A lysine on a helix draws the eye first at this site: the starting binder meets it with a glutamate, a phenylalanine and a leucine. More lysines lie on the neighbouring strand, with greasy side chains between them. The target is thioredoxin from Nonlabens, possibly one domain of a longer chain, and the binder is a nanobody. Every structure and binding outcome here is computed; none has been measured.

Target sequence: MSKFGELINTEKPVLLSFFTEWNEESQSMQDILKNVAATLGDQAKVIKINVDKNVELSNALRIKTLPTFILYKSGEMMWRQSGIQDGNALVTLLQQYS
Starting binder sequence: EVQLVESGGGLVQPGGSLRLSCAASGVTSDVDEYGWFRQAPGKGREFVATHNVRRGSGRTNYADSVKGRFTISRDNAGNSVYLQMNSLRAEDTAVYYCLFELEFEDFPEVYDDYWGQGTQVTVSS

Predicted complex (target, then binder):
Amino acid sequence: MSKFGELINTEKPVLLSFFTEWNEESQSMQDILKNVAATLGDQAKVIKINVDKNVELSNALRIKTLPTFILYKSGEMMWRQSGIQDGNALVTLLQQYS
Amino acid sequence: EVQLVESGGGLVQPGGSLRLSCAASGVTSDVDEYGWFRQAPGKGREFVATHNVRRGSGRTNYADSVKGRFTISRDNAGNSVYLQMNSLRAEDTAVYYCLFELEFEDFPEVYDDYWGQGTQVTVSS
Repeated sequence: MSKFGELINTEKPVLLSFFTEWNEESQSMQDILKNVAATLGDQAKVIKINVDKNVELSNALRIKTLPTFILYKSGEMMWRQSGIQDGNALVTLLQQYS
Repeated sequence: EVQLVESGGGLVQPGGSLRLSCAASGVTSDVDEYGWFRQAPGKGREFVATHNVRRGSGRTNYADSVKGRFTISRDNAGNSVYLQMNSLRAEDTAVYYCLFELEFEDFPEVYDDYWGQGTQVTVSS
């Protein structure tokens, strides 16, 4: 609880991206997410979570398909979507909560 | 906290060489990946070179446009990363940003990216 709360409880928007090494769609997002993070700089955090290494957290958040993205702002879930996402759409989304 | 400072940029003629440096401070957790991205005027930030330490078992990846011309490396202490740029072209003109990807101490394989503020490379005759 407090460890995850510290991860997402910031004034900046935090985008969580759930992936595995074995899932091609979630792996294809890795380079896109680096570009999203680079574009946003200090305005947002983009955090990548390996579901196979974080089973309890992933189950608590009901991660069923990959990739999955969850946006938090000040500890509150503001947005959630599964499947491949457009990098420019993610930048626009995160800027709205910056 | 973690700070990344790029240096080594400048004005160079086509065919010339530059060596970029990225000095990291405040790094207290394991580095999982490091690399370089660049942003040309009016364009998005693009991948140049990365080296994955843990997940990739030492894999180095280069953008197709720079393969054979650019080399990424890291000092033995691990606090500085370099980009050797040879045979420079006008299309290489950009602000170059270094990247460190760190693993969170309390979460296995949860990663956060840290970026520098950039160094300008201009390739012009």

Residues are numbered sequentially along each chain, not by an antibody scheme. That first lysine is the target's Lys34. Each round changes the best design so far, and its mutations are kept only if the result is predicted to be better.

Problem: Evaluate how Glu109Asp/Tyr111Lys, in CDR3, affects the starting binder. Glu109 pairs backbone to backbone with the target's Asn50, also hydrogen-bonds to it, and rests on Asn50 and Lys53, with the target's Glu21 nearby. Tyr111 lies against the target's Phe19 and shares a backbone hydrogen bond with Lys48.

Solution: It probably underperforms the starting binder by a wide margin, so the start stands. The model settles on no trustworthy pose, so no new contacts can be read. One likely factor is that Lys111 brings positive charge to a lysine-rich strand.

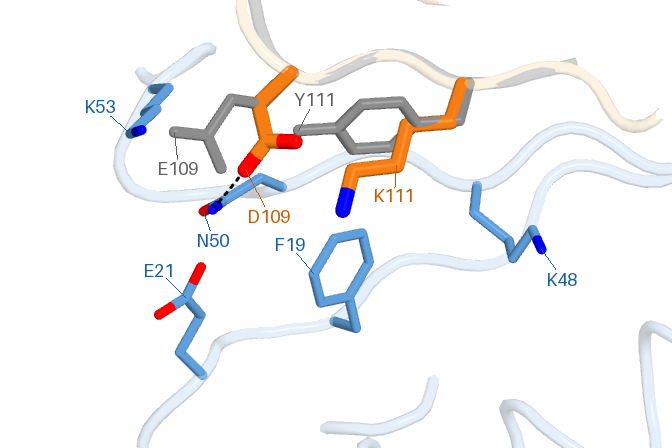
Glu109Asp/Tyr111Lys, with the old side chains in gray, the new ones in orange, and the target's Phe19, Glu21, Lys48, Asn50 and Lys53 in blue. These views use one predicted model apiece and draw its polar contacts as dashes; only those that persist from model to model count as bonds in the text.

Problem: Does Tyr111Phe/Asp112Ala compromise binding relative to the starting binder? Tyr111 has the contacts just described, and its CDR3 neighbour Asp112 forms a salt bridge with the target's Lys45.

Solution: No, it is predicted to be an improvement, and both mutations are carried forward. Phe111 keeps the Phe19 contact and the backbone bond to Lys48. Ala112 only grazes Lys45, Val46 and Ile47. Elsewhere, the binder's Asp113 moves its salt bridge from Lys48 to Lys34, and Arg55 comes near Lys48, a like charge. The contacts don't show why losing a salt bridge should help.

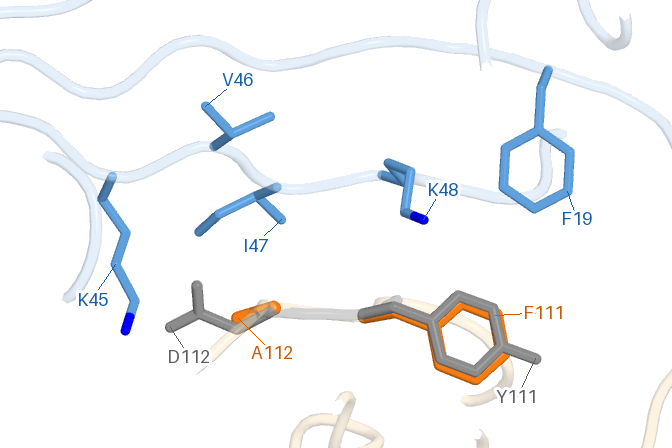
Tyr111Phe/Asp112Ala beside the target's Phe19, Lys45, Val46, Ile47 and Lys48.

Problem: Is Asp106Thr/Phe111Leu expected to increase the binder's affinity for the target? Both sit in CDR3. Asp106 rests on the target's Lys3; Phe111 covers Phe19 and bonds through its backbone to Lys48.

Solution: No; a decrease is expected, and the best design so far is unchanged. Thr106 makes only light contact with Lys3 and Glu6. Leu111 keeps the backbone bond but loses Phe19, while the binder's Val110 gains contact with the target's Leu7. Losing an aromatic partner for Phe19 probably contributes.

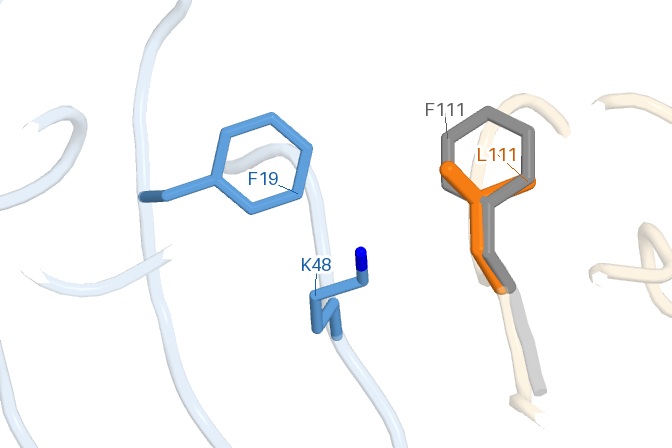
The Phe111Leu part of the round, with the target's Phe19 and Lys48.

Problem: Evaluate how Pro108Arg/Phe111Tyr affects the best design so far. In CDR3, Pro108 rests on the target's Lys53 and makes a backbone hydrogen bond to Asn54. Phe111 touches Phe19 and pairs with Lys48.

Solution: It probably underperforms that design, which stays in place. Tyr111 keeps both of the old contacts. Arg108 keeps the bond to Asn54 but no longer rests on Lys53, perhaps because two positive charges repel.

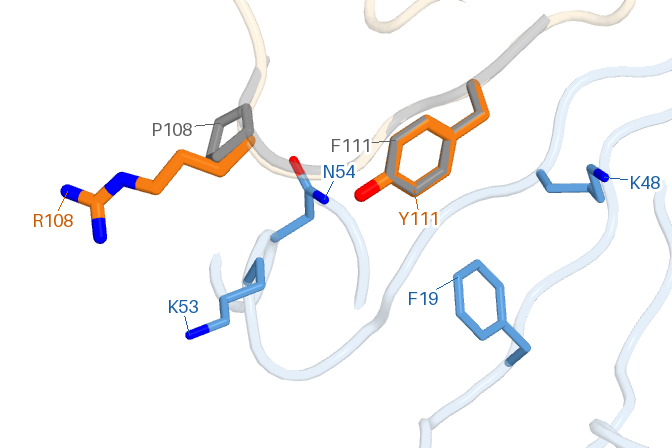
Pro108Arg/Phe111Tyr near the target's Phe19, Lys48, Lys53 and Asn54.

Problem: Does Glu101Asp/Val110Ala/Phe111Gln compromise binding relative to the best design so far? All three are in CDR3. Glu101 forms salt bridges with the target's Lys34 and Lys48, Val110 lies on Ile49, and Phe111 covers Phe19 while pairing with Lys48.

Solution: Yes, it is predicted to compromise it severely, and nothing is carried forward. No reliable pose emerges, so the three effects can't be separated. Trimming Val110 and making position 111 polar probably weakens the greasy contacts.

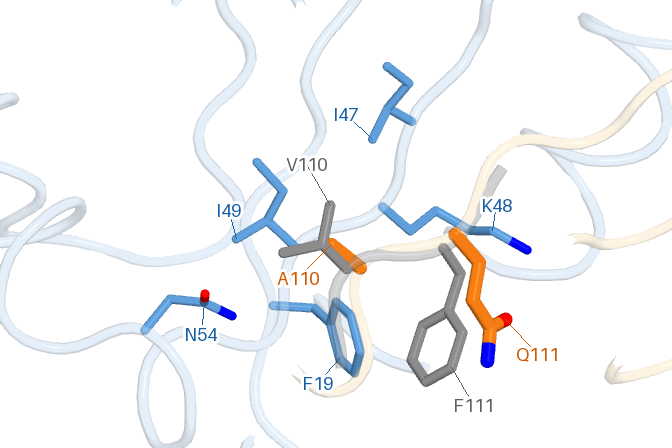
Val110Ala and Phe111Gln, with the target's Phe19, Ile47, Lys48, Ile49 and Asn54.

Problem: Is Asp30Arg/Phe107Leu expected to increase the binder's affinity for the target? Asp30, in CDR1, has no steady contact with the target. Phe107, in CDR3, rests on the target's Lys3 and Phe4.

Solution: No; no real change is expected, and the best design so far is kept. Arg30 also finds no steady contact, and Leu107 loses both of its predecessor's. The binder's Arg55 moves away from the like-charged Lys48, which may offset some of that loss.

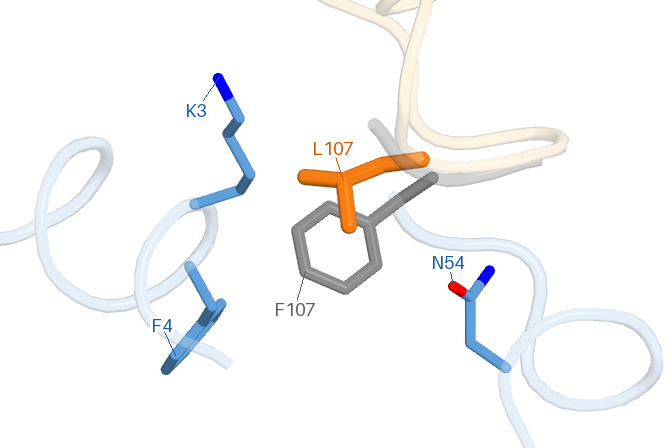
The Phe107Leu part of the round, with the target's Lys3, Phe4 and Asn54.

Problem: Evaluate how Asp106Glu/Phe107Gly affects the best design so far. These CDR3 neighbours both rest on the target's Lys3, and Phe107 also touches Phe4.

Solution: It probably underperforms that design, which remains the reference. Neither new residue holds a steady contact. The binder's Leu99 also comes off Lys34, and Arg55 is no longer near Lys48. Glycine has no side chain to replace the phenylalanine, a likely part of the cost.

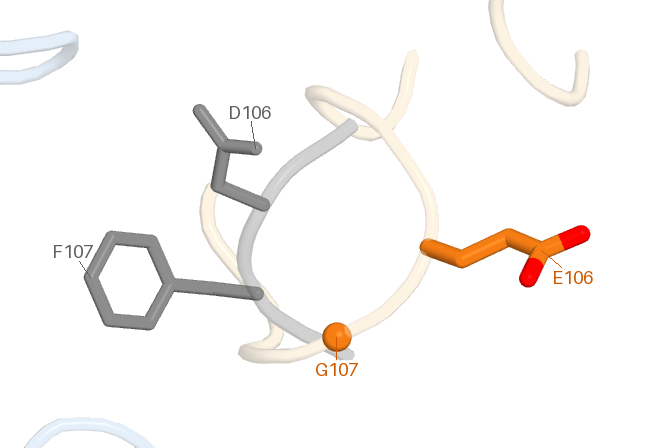
Asp106Glu/Phe107Gly, with the old binder laid onto the new pose and no target residue close enough to be drawn.

Problem: Does Glu109Pro/Val110Arg compromise binding relative to the best design so far? In CDR3, Glu109 pairs with the target's Asn50 through backbone and side chain and rests on Asn50 and Lys53. Val110 lies on Ile49.

Solution: Yes, a severe loss is predicted, and the mutations are dropped. The model gives no dependable pose. Proline is a poor fit for a backbone-paired position, which may be part of the trouble, though Val110Arg changes at the same time.

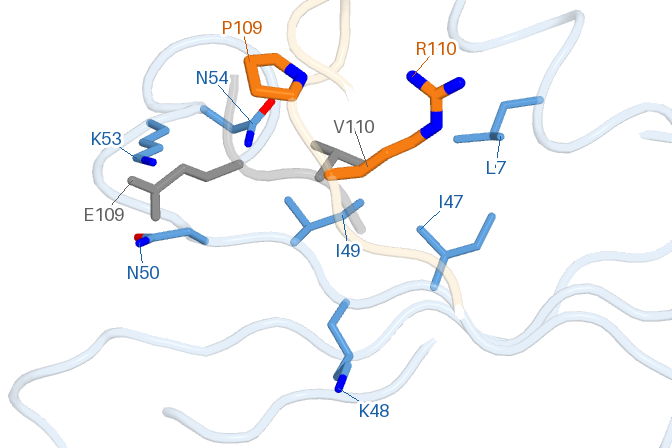
Glu109Pro/Val110Arg with target residues including Leu7, Ile47, Lys48, Ile49, Asn50 and Lys53.

Problem: Is Leu99Gln/Pro108Glu/Glu109Leu expected to increase the binder's affinity for the target? In CDR3, Leu99 rests on the target's Lys34, Pro108 on Lys53 with a backbone bond to Asn54, and Glu109 holds Asn50 and touches Lys53.

Solution: No; a large decrease is expected, and the best design so far stands. Again there is no pose to trust. Leucine at 109 can't supply the glutamate's side-chain hydrogen bond to Asn50, a plausible factor among three changes.

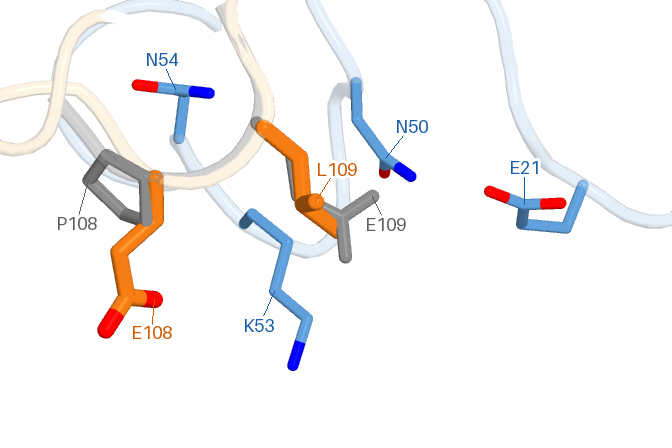
Pro108Glu and Glu109Leu, with the target's Glu21, Asn50, Lys53 and Asn54.

Problem: Evaluate how Asp30Arg/Phe104Ile/Pro108Glu affects the best design so far. Asp30, in CDR1, has no steady contact. In CDR3, Phe104 rests on the target's Leu7, and Pro108 on Lys53 with its backbone bond to Asn54.

Solution: It probably outperforms that design, and all three mutations are carried forward. Ile104 touches both Leu7 and Ile47. Glu108 keeps Pro108's contacts, while Arg30 still has none. Arg55 is no longer near Lys48. A negative charge beside Lys53 may help, but the round doesn't isolate it.

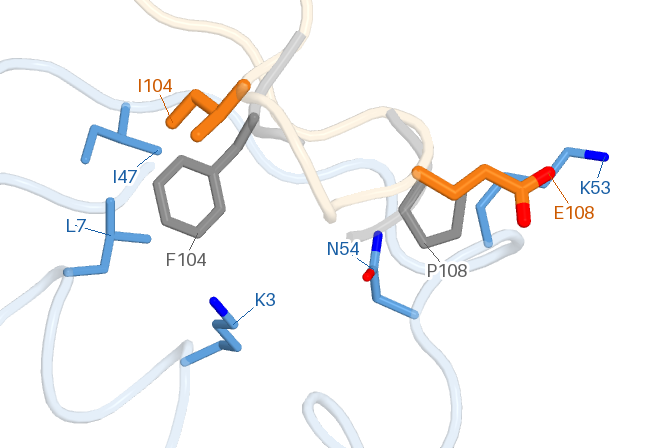
Phe104Ile and Pro108Glu, with the target's Lys3, Leu7, Ile47, Lys53 and Asn54.

Problem: Does Glu109Pro/Phe111Tyr compromise binding relative to the best design so far? In CDR3, Glu109 pairs with and rests on the target's Asn50, and also touches Lys53. Phe111 covers Phe19 and pairs with Lys48.

Solution: Yes, by a wide margin according to the prediction, so neither is kept. No firm pose results. Proline's poor fit for backbone pairing is again the likelier problem, since Tyr111 has held its contacts in an earlier model.

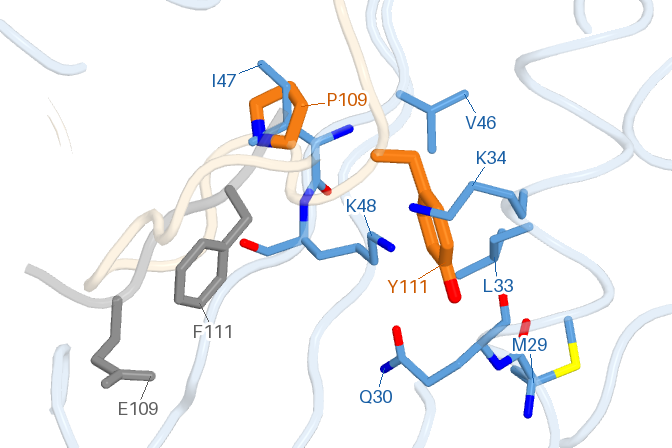
Glu109Pro/Phe111Tyr laid onto the earlier design's pose, with target residues including Lys34, Val46, Ile47 and Lys48.

Problem: Is Glu109Pro/Ala112Asp expected to increase the binder's affinity for the target? In CDR3, Glu109 has its usual hold on the target's Asn50 and Lys53, while Ala112 only grazes Lys45, Val46 and Ile47.

Solution: No; a large decrease is expected, and the best design so far is unchanged. The pose is too uncertain to read. Asp112 could in principle meet Lys45 again, but any such gain probably doesn't make up for losing Glu109.

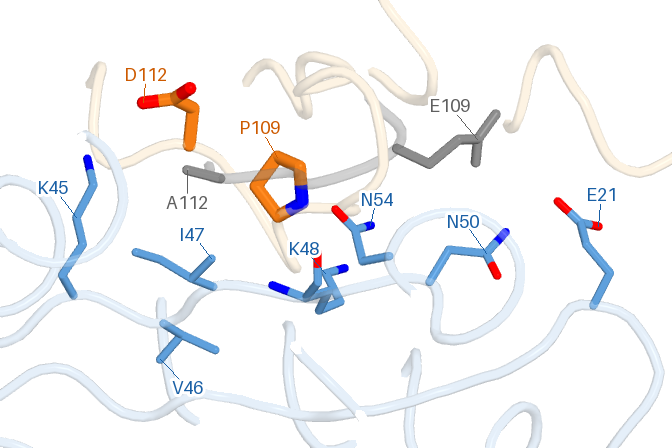
Glu109Pro/Ala112Asp laid onto the earlier design's pose, with target residues including Glu21, Lys45, Val46, Lys48 and Asn50.

Problem: Evaluate how Glu33Gly/Asp113Asn affects the best design so far. Glu33, in CDR1, and Asp113, in CDR3, both form salt bridges with the target's Lys34, and Asp113 also rests on it.

Solution: It probably outperforms that design, and both mutations are carried forward. Gly33 only brushes Lys34. Asn113 rests on Ala37, and its side chain hydrogen-bonds to the backbone of Val46. Elsewhere in the binder, Asp32 forms a salt bridge with Lys48, while Thr50 bonds to Asp31 and rests on Lys34. These new polar contacts may repay the lost charge pairs.

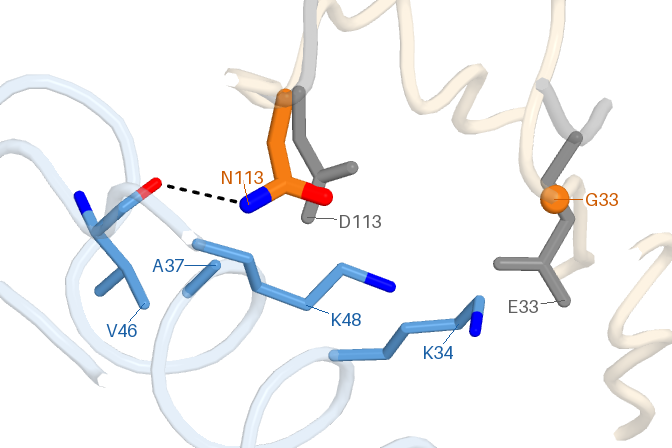
Glu33Gly/Asp113Asn near the target's Lys34, Ala37, Val46 and Lys48.

Problem: Does Tyr34Thr/Asp106Trp compromise binding relative to the best design so far? Tyr34, in CDR1, just brushes the target's Lys34. Asp106, in CDR3, forms a salt bridge with Lys3.

Solution: Yes, it is predicted to compromise it, and the best design so far stays. Thr34 has no steady contact. Trp106 rests on Lys3 but can't form a salt bridge, a likely cost. The binder's Glu108 gains a salt bridge with Lys53, while Asn52 loses its contact with Gln30.

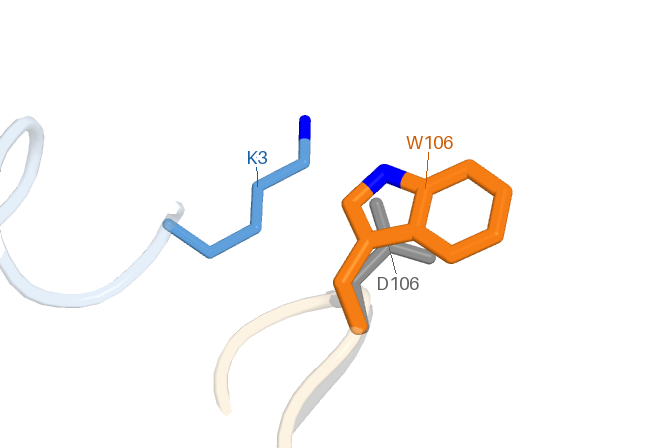
The Asp106Trp part of the round, with the target's Lys3.

Problem: Is Tyr34Ile/Asn52Thr/Arg54Ser expected to increase the binder's affinity for the target? Tyr34, in CDR1, brushes the target's Lys34. In CDR2, Asn52 rests on Gln30 and bonds to Asp31 and Lys34; Arg54 rests on Phe19 and forms a salt bridge with Glu21.

Solution: No; a decrease is expected, and none of the three is kept. Thr52 keeps only the bond to Lys34, and Ile34 and Ser54 have no steady contact. The binder's Leu99 also comes away from Lys34. Small, uncharged Ser54 probably leaves Glu21 poorly answered.

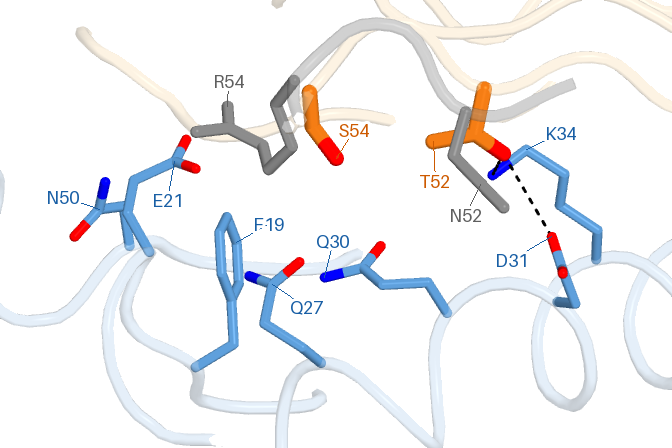
Asn52Thr and Arg54Ser, with target residues including Phe19, Glu21, Gln30, Asp31 and Lys34.

Problem: Evaluate how Asp32Pro/Arg54Asn affects the best design so far. Asp32, in CDR1, forms a salt bridge with the target's Lys48. Arg54, in CDR2, rests on Phe19 and pairs with Glu21.

Solution: It probably outperforms that design, and both mutations are carried forward. Pro32 has no steady contact. Asn54 bonds through its side chain to Glu21's backbone and rests on Glu21 and Gln27. The binder's Arg30 now forms a salt bridge with Glu21, and Arg55 touches it and bonds to its backbone. In exchange, Thr50 loses Lys34, Phe111 loses a contact with Lys48, and Asn113 loses its bond to Val46. The better-met acid at Glu21 may explain the gain.

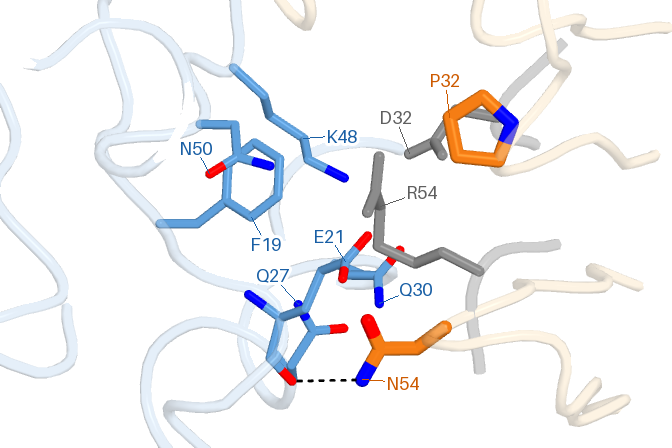
Asp32Pro/Arg54Asn with target residues including Phe19, Glu21, Gln27, Gln30 and Lys48.

Problem: Does Arg30Gln/Glu101Leu/Val110Glu compromise binding relative to the best design so far? Arg30, in CDR1, forms a salt bridge with the target's Glu21. In CDR3, Glu101 does so with Lys34 and Lys48, and Val110 rests on Ile49.

Solution: Yes, severely, the model predicts, and the best design so far stands. No reliable pose is found. The mutations remove charges that face opposite charges and put one against a greasy residue, a likely but unseparated set of faults.

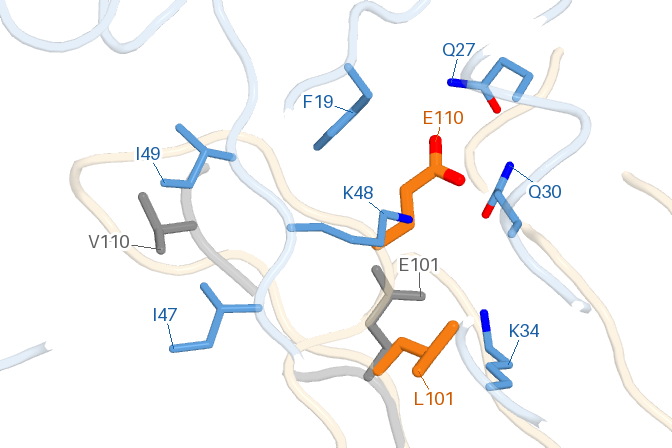
Glu101Leu and Val110Glu laid onto the earlier design's pose, with target residues including Phe19, Lys34, Ile47, Lys48 and Ile49.

Problem: Is Asn52Met/Phe107Tyr expected to increase the binder's affinity for the target? Asn52, in CDR2, rests on the target's Gln30 and bonds to Asp31 and Lys34. Phe107, in CDR3, rests on Lys3, Phe4 and Leu7.

Solution: No; a large decrease is expected, and neither is kept. Met52 rests on Gln30 and Lys34, but its nonpolar side chain probably can't replace the lost hydrogen bonds. Tyr107 touches Lys3 and bonds to Phe4's backbone. The binder's Glu108 gains a salt bridge with Lys53, while Arg30 and Asn54 lose their bonds to Glu21, and Thr50 its bond to Asp31.

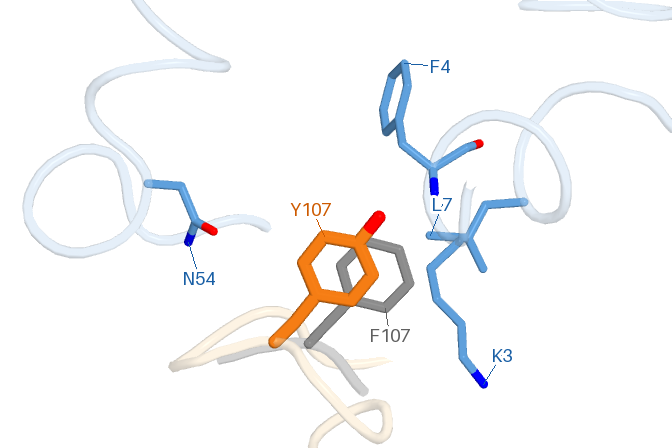
The Phe107Tyr part of the round, with the target's Lys3, Phe4, Leu7 and Asn54.

Problem: Evaluate how Tyr34Glu/Asp106Glu affects the best design so far. Tyr34, in CDR1, brushes the target's Lys34, and Asp106, in CDR3, rests on Lys3.

Solution: It probably matches that design, so the mutations are not carried forward. Glu34 still brushes Lys34, Glu106 still rests on Lys3, and the binder's Glu101 gains contact with Lys34. Keeping a negative charge near Lys3 may be why so little changes.

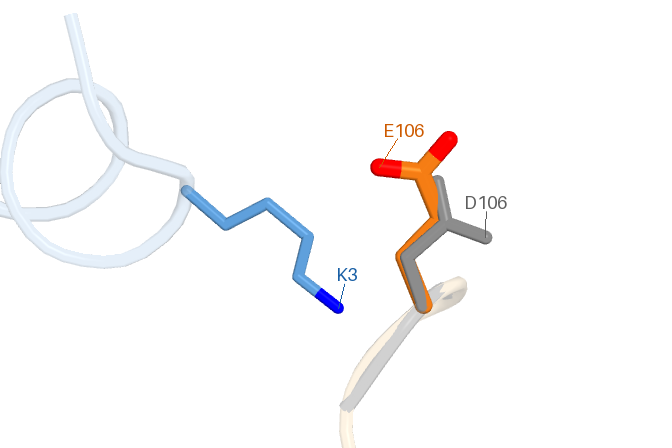
The Asp106Glu part of the round, with the target's Lys3.

The best design overall is therefore the one reached with Asp32Pro/Arg54Asn, built on the earlier kept mutations. It is predicted to be far better than the start.

Final binder sequence: EVQLVESGGGLVQPGGSLRLSCAASGVTSRVPGYGWFRQAPGKGREFVATHNVNRGSGRTNYADSVKGRFTISRDNAGNSVYLQMNSLRAEDTAVYYCLFELEIEDFEEVFANYWGQGTQVTVSS

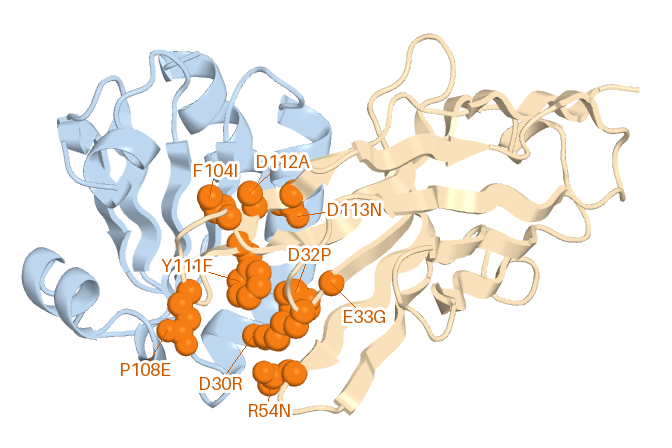
The whole final complex, with the target in pale blue, the binder in pale orange, and the side chains that differ from the start as orange spheres.

What does this target want from a binder? The predictions favor a CDR3 that lies along the target's strand. Glu109 appears central: every replacement tried there came with a steep predicted loss, though always alongside another mutation. Position 110 favors valine against Ile49; alanine and charged residues both appeared in failed combinations. Position 111 favors an aromatic residue against Phe19, with phenylalanine in the best design, though its advantage over tyrosine was never isolated.

Acids suit the lysines: Glu101 for Lys34 and Lys48, Asp or Glu at 106 for Lys3, and Glu108 beside Lys53. More acid is not always better, since the favored design has neutral residues at 33, 112 and 113. Position 107 favors phenylalanine; leucine came out level in one pairing, while glycine and tyrosine appeared in weaker ones. Isoleucine at 104 suits the greasy patch around Ile47.

On the other side, Arg30, Asn54 and Arg55 answer Glu21, and Asn52 reaches Gln30, Asp31 and Lys34. The predictions advise against proline at 109, charge at 110, arginine at 108, and a nonpolar side chain at 52, with the caution that each was tested only in combination.